Nanobody design against a putative pre-16S rRNA nuclease from Campylobacterales

Target sequence: MKTLALDIGLKRIGLALCINKTIAMPLDAVIRKNRNQAANEIRKYIKEYDINTLVVGIPIGGSGEDEMCKRIKHFVSLLEFDKEIFFVDESFSSKKAQEFKIANLKKKDGKLDSLAAYLILKDFYGLI

Starting nanobody (numbered sequentially along the chain, like the target): EVQLVESGGGLVQAGGSLRLSCVASGIGADTDSMAWYRQPPGNERDWVATIIEDNIGYADSVKGRFTVSRDNAKNTLYLQMNSLEPEDTATYYCWDLLKKIWGQGTLVTVSS

Predicted structure:
Amino acid sequence: MKTLALDIGLKRIGLALCINKTIAMPLDAVIRKNRNQAANEIRKYIKEYDINTLVVGIPIGGSGEDEMCKRIKHFVSLLEFDKEIFFVDESFSSKKAQEFKIANLKKKDGKLDSLAAYLILKDFYGLI
Amino acid sequence: EVQLVESGGGLVQAGGSLRLSCVASGIGADTDSMAWYRQPPGNERDWVATIIEDNIGYADSVKGRFTVSRDNAKNTLYLQMNSLEPEDTATYYCWDLLKKIWGQGTLVTVSS
């Protein structure tokens, strides 16, 4: 069983993989030049890893919530994913990821942009 | 506050068909990002199908037999179930993926 988590931002999409609900790891984020290019790259990850479940972070609360939810929902529809999909509250995971990034600003690691997606997966499966 | 109400369940013989409905009501109700789940007696809920905008996915066990559709004017999600098998016996629930709301469920019993 393989789960892919998405943290869909305007410029970057964070990615994380979980195997058998037990082993979670961040992947290199996708740089969003445009939505179709980004969707195509993620479809390649889905095929390559044989993903069975998609977990997508969404913001909850605030006046801009509906617009970001619309953008995220539409992007997910572009993935053409034909298996189970979950949307989860990303607020706590995004805050923790930002705190970690601030603490590690001098480290260049492509997987830091996927930290929120990684935390989403660990929370989703209870892997603290 | 949005509510989801399923209907259309009942007793049907194997090979038969049923059409389930899920009506979304209340302020802000829509059927844009929805799923069907089912819970067989004594088992956990299993994913059946998801519809997000125009993208639809089905569980392997129902692909080709079940069809999801919606009527936006009525805020209603449908599940057309054909070629029913005894293994399809379950309580069927609709689920709003973004609002995280379950319906109350509708029982489908497929006799052999």

All structures and binding effects described here were computed rather than measured, and they may be mistaken.

Mutant 1. G57N was made in CDR2 of the starting design, and predicted affinity fell sharply. The binder's Gly57 had only grazed Asp82, in a loop of the target, and with asparagine there the nanobody could no longer be placed on the target with confidence. Glycine takes up almost no room and permits backbone angles that other residues resist, so either crowding or backbone strain could have been responsible. The starting design remained the current lead.

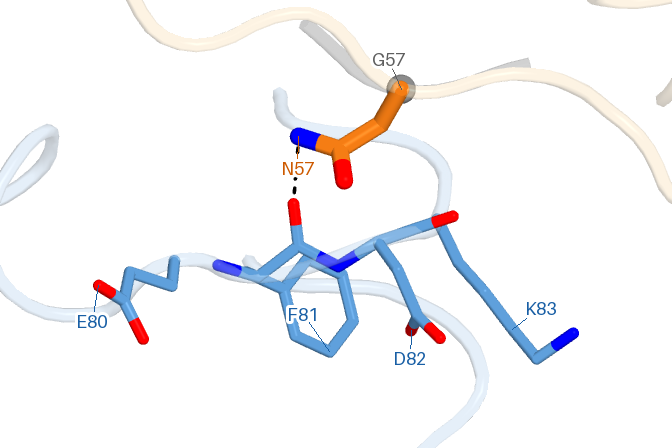
G57N beside target residues Glu80, Phe81, Asp82 and Lys83, with the old side chain in gray, the new one in orange and the target's residues in blue. Only one of the repeated predictions is pictured each time, with dashes for its possible hydrogen bonds; the description keeps to bonds found in a majority of the models.

Mutant 2. L97I, in CDR3, ranked far lower than the current lead. The binder's Leu97 had rested against Phe87 on a target strand, whereas the isoleucine version gave no reliable model of the complex. The two residues have the same size and similar hydrophobicity, but isoleucine branches right next to the backbone. This suggested that shape mattered here, although there were no new contacts to confirm it. The mutation was dropped.

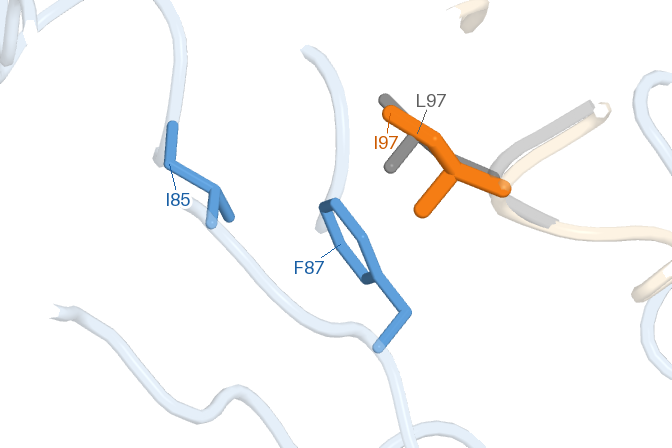
L97I with target residues Ile85 and Phe87.

Mutant 3. N55F, in CDR2, came out behind in the prediction. The binder's Asn55 had lain against the target's Ser77 and Glu80 and made a hydrogen bond to the backbone of Phe81. Phenylalanine touched Glu80, Phe81 and Asp82 of the target loop, but its ring could not make that bond. The target's Ser77 also lost contact with both this position and the binder's Glu53. A small polar side chain that could pair with exposed backbone apparently suited the site better than a large ring, and Asn55 was kept.

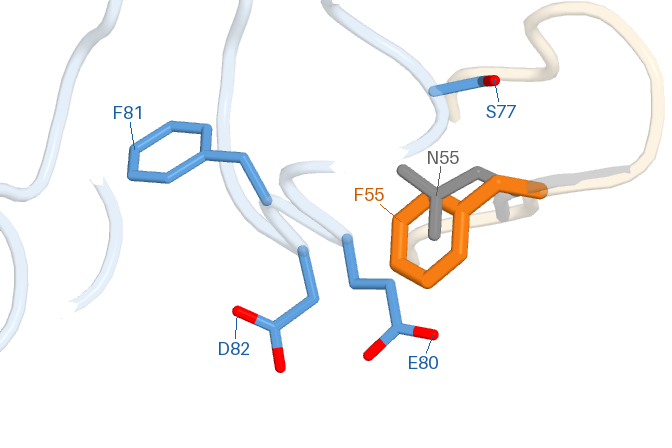
N55F with target residues Ser77, Glu80, Phe81 and Asp82.

Mutant 4. G57F, in CDR2, was predicted to be severely damaging. The binder's glancing contact with the target's Asp82 gave way to a complex with no dependable arrangement. A polar amide and an aromatic ring had now fared alike at this position, which pointed to a need for glycine's small size or flexibility more than to any preference in polarity. The current lead was unchanged.

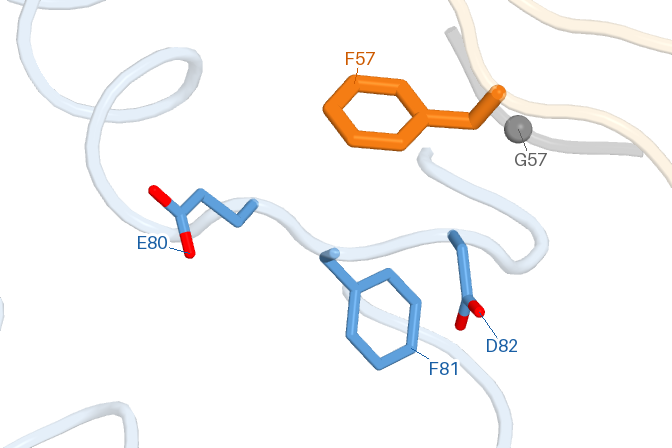
G57F with target residues Glu80, Phe81 and Asp82.

Mutant 5. E53L was made in CDR2, and predicted affinity rose. The binder's Glu53 had sat against Lys73, His74 and Ser77 on a target helix, with a hydrogen bond to His74. Leucine gave up that bond but touched the same residues, and the binder's Leu97 gained a contact with the target's Ile85. Although these helix residues are polar, the lysine's carbon chain and the histidine's ring offer surface that a nonpolar group can cover. Leucine probably did so without the cost of stripping water from a carboxylate. This mutant became the current lead.

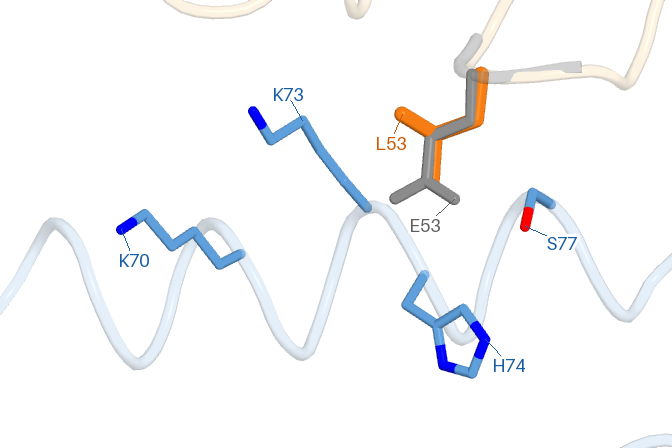
E53L with target residues Lys70, Lys73, His74 and Ser77.

Mutant 6. K100R, in CDR3, was predicted to be tolerated, ranking about level with the current lead. The binder's Lys100 had made a hydrogen bond to the backbone of the target's Phe87. Arginine kept the positive charge but only brushed the target's Phe87 and Asp89. Since the bond disappeared at no evident cost, it did not seem to be a mainstay of the interface. With nothing gained, Lys100 stayed.

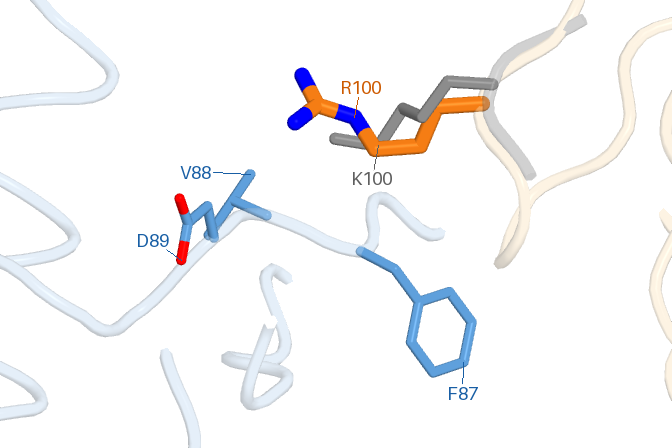
K100R with target residues Phe87, Val88 and Asp89.

Mutant 7. L53G, in CDR2, scored far below the current lead. The binder's Leu53 had covered Lys73, His74 and Ser77 of the target helix, and glycine made no lasting contact at all. The losses spread, as the binder's Asn55 parted from the target's Glu80 and its Leu97 from the target's Ile85. Removing the glutamate's charge was therefore unlikely to be the whole explanation for mutant 5. The position appeared to need a side chain that filled the space against the helix and steadied the neighboring contacts, so Leu53 was retained.

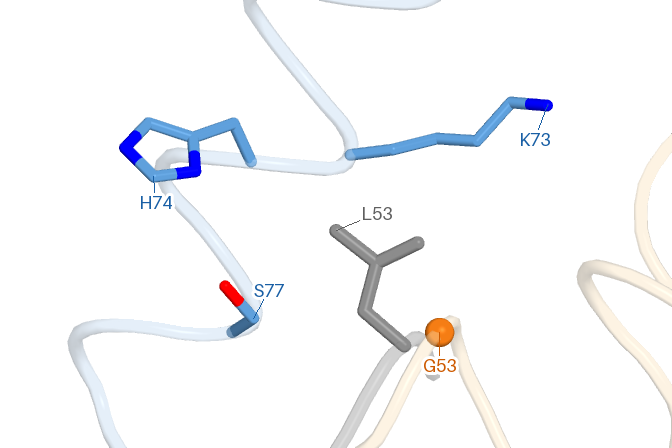
L53G with target residues Lys73, His74 and Ser77.

Mutant 8. L97V, in CDR3, ranked lower than the current lead. The binder's Leu97 had been touching both Ile85 and Phe87 on the target strand, while valine reached only Phe87. Side chains two apart on a strand point the same way, so these two form a continuous hydrophobic patch. Valine, one carbon shorter than leucine, was probably too short to span it. The mutation was not carried forward.

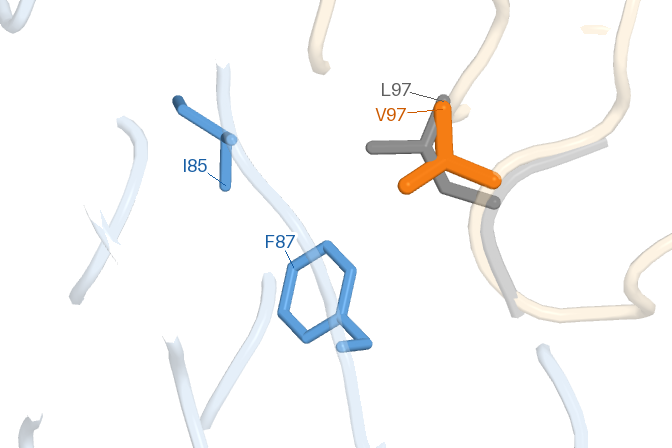
L97V with target residues Ile85 and Phe87.

Mutant 9. L98D, in CDR3, came out ahead in the prediction. The binder's Leu98 had contacted the target's Ile58, Lys73 and Phe87. Aspartate lost Ile58, kept the other two and formed a salt bridge with Lys73. The binder's other contacts with that lysine shifted as well: Asp32 lost both its salt bridge and its packing, Ser33 came into contact, and Lys99 brought a like charge close by. The target's Lys73 had thus changed acidic partners. The net gain suggested that position 98 was the better place from which to pair with it, enough to offset the lost hydrophobic contact and the nearby positive charge. This mutant, carrying E53L+L98D, became the current lead.

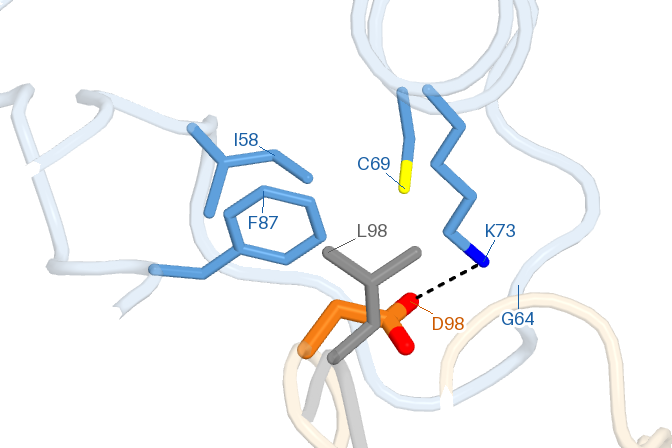
L98D with target residues Ile58, Gly64, Cys69, Lys73 and Phe87.

Mutant 10. S33D was made in CDR1, and predicted affinity fell steeply. The binder's Ser33 had been lying against the target's Lys73, and with aspartate in its place no trustworthy binding pose emerged. An acid beside a lysine can look attractive, but this lysine was already paired with the binder's Asp98. A further carboxylate may have repelled Asp98 or been too large and too poorly hydrated for the space. Ser33 was kept.

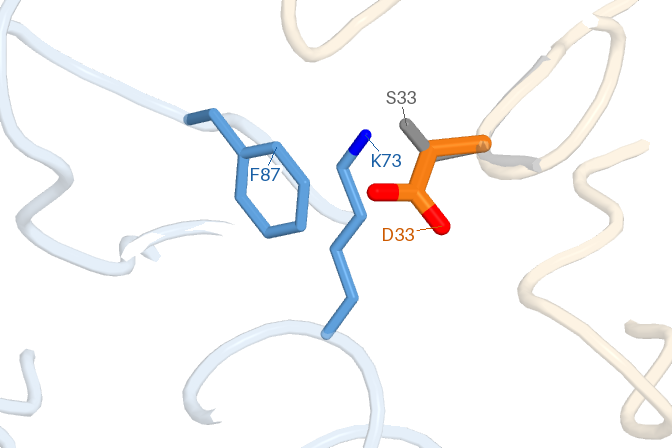
S33D laid onto the earlier design's pose, with target residues Lys73 and Phe87.

Mutant 11. L97V, this time in the design carrying Asp98, scored far below the current lead. As before, valine held on to the target's Phe87 and lost Ile85. Now the binder's Ile52 also lost the target's Ile85, and its Lys100 lost the hydrogen bond to the Phe87 backbone, although its Leu53 picked up a contact with the target's Lys73. This wider retreat from the strand could explain why the penalty was larger than in mutant 8. With leucine gone from position 98, the hydrophobic contact may have depended more heavily on Leu97, which stayed in place.

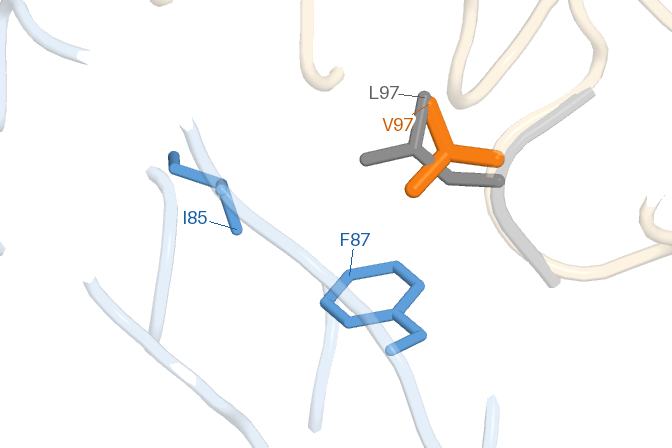
L97V with target residues Ile85 and Phe87.

Mutant 12. D98W, in CDR3, came out behind the current lead in the prediction. Tryptophan gave up the salt bridge from the binder's Asp98 to the target's Lys73 and spread across the target's Ile58, Pro59, Cys69, Ile72, Lys73 and Phe87. Elsewhere on the binder, Asp32 recovered its packing and salt bridge with that lysine, Leu53 touched it, and Lys99 was no longer close to it. These apparent gains did not add up to a better design. Aspartate had now outranked both leucine and tryptophan, which implied that a well-placed charge was worth more here than a broad hydrophobic contact. Asp98 was retained.

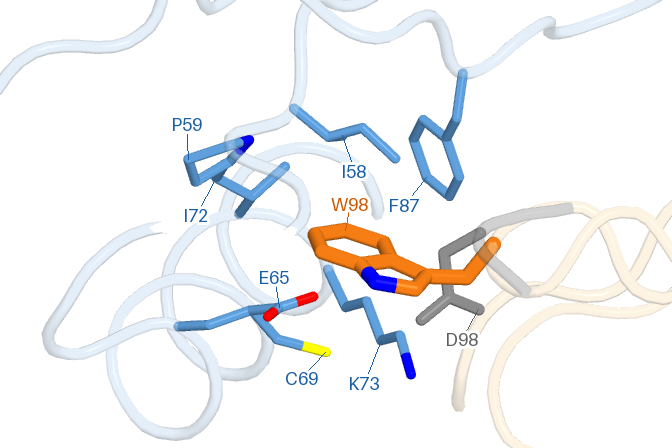
D98W with target residues Ile58, Pro59, Glu65, Cys69, Ile72, Lys73 and Phe87.

Mutant 13. L97F, in CDR3, ranked far lower than the current lead. The binder's Leu97 had bridged the target's Ile85 and Phe87, but the phenylalanine mutant could not be modelled on the target with any certainty. An aromatic ring might have been expected to pair well with Phe87, yet it was probably too bulky or rigid for the available space. Going larger had helped no more than going smaller, and the mutation was discarded.

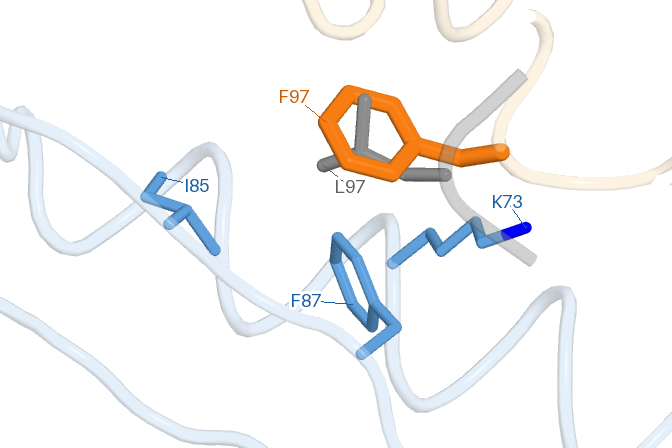
L97F with target residues Lys73, Ile85 and Phe87.

Mutant 14. G28A, in CDR1, left predicted affinity essentially unchanged. Neither the binder's Gly28 nor the alanine that replaced it kept up any contact with the target. The added methyl group apparently had nothing on the target to engage and disturbed little in its own loop. The current lead kept its glycine.

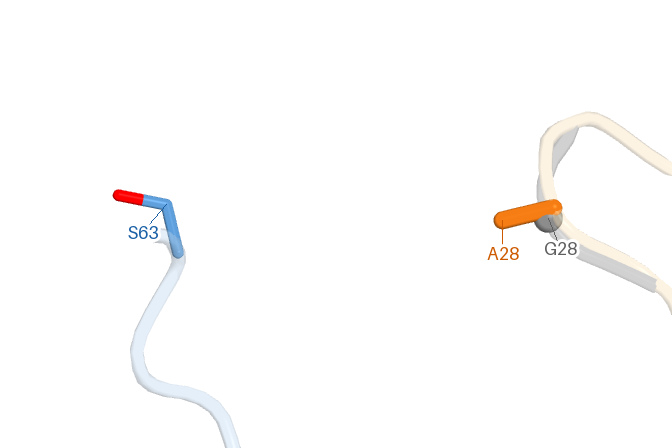
G28A with target residue Ser63.

Mutant 15. N55E, in CDR2, was predicted to be highly damaging. The binder's Asn55 had been touching the target's Ser77 and Glu80 and hydrogen bonding to the Phe81 backbone, and with glutamate the model found no convincing way to seat the nanobody. Glutamate is longer, lacks the amide's hydrogen bond donor and would bring a negative charge to a loop that already carries Glu80, Asp82 and Glu84. Loss of the backbone bond could account for both substitutions at this position, with repulsion plausibly adding to the harm here. Asn55 stayed.

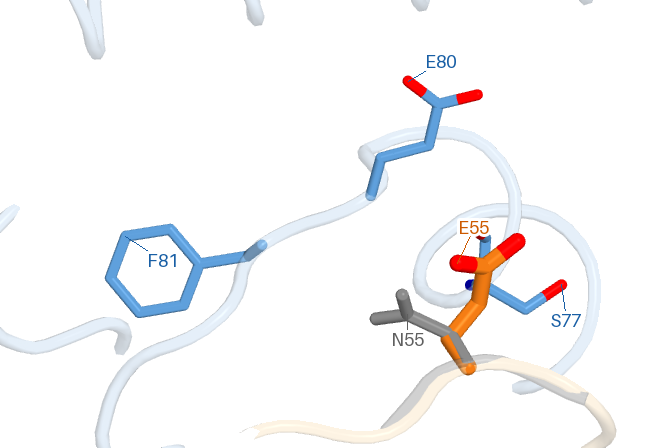
N55E laid onto the earlier design's pose, with target residues Ser77, Glu80 and Phe81.

Mutant 16. L97I, now in the design carrying Leu53 and Asp98, scored below the current lead. The penalty was milder than in mutant 2, and this time the contacts could be read. Where the binder's Leu97 had touched the target's Ile85 and Phe87, isoleucine touched Phe86 and Phe87. Like valine, it branches next to the backbone and missed Ile85, supporting the inference that leucine's shape was what let it span the patch. The mutation was not adopted.

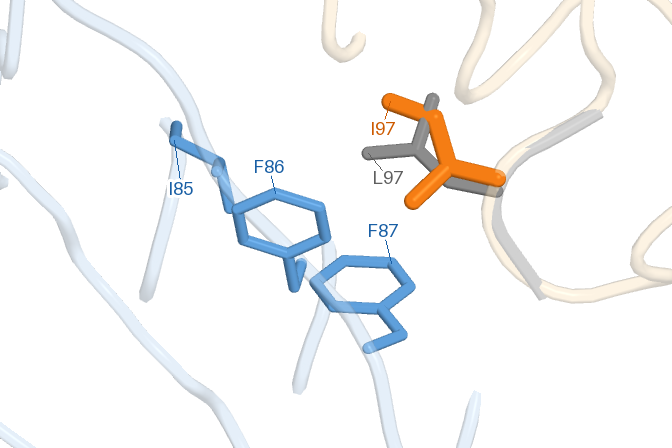
L97I with target residues Ile85, Phe86 and Phe87.

The best design overall was mutant 9, E53L+L98D, which ranked far higher than the starting nanobody and had a confidently predicted interface.

Final sequence: EVQLVESGGGLVQAGGSLRLSCVASGIGADTDSMAWYRQPPGNERDWVATIILDNIGYADSVKGRFTVSRDNAKNTLYLQMNSLEPEDTATYYCWDLDKKIWGQGTLVTVSS

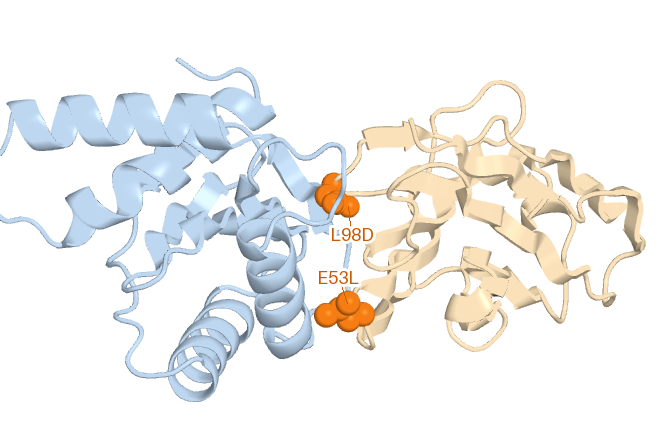
The whole final complex, with the target in pale blue, the binder in pale orange and the side chains that differ from the start as orange spheres.

The predictions favored a binder that met the target's helix, strand and connecting loop each with its own chemistry. At the helix, they favored leucine at binder position 53 against the target's His74 and Ser77, and aspartate at 98 to pair with the target's Lys73, with the small, neutral Ser33 alongside. On the strand, they favored leucine at 97 across the target's Ile85 and Phe87. At the acidic loop, they favored asparagine at 55 for its hydrogen bond to the target's Phe81 backbone, and glycine at 57.

Other binder residues contributed to the final modelled interface but were never varied. Ile52 touched the target's Lys73, Ile85 and Phe87, Tyr37 hydrogen bonded to its Glu84, Trp47 lay against its Lys83 and Glu84, and Asp60 formed a salt bridge with its Lys83. Binder positions 28 and 100 each accepted a conservative change with no predicted benefit.

The predictions argued against removing the binder's side chain at 53, placing an acid at 33 or 55, adding bulk at 55 or 57, and replacing Leu97 even with a close hydrophobic relative. They also disfavored trading the charge at 98 for a larger contact surface, since a close match in shape and charge appeared to count for more than the area covered.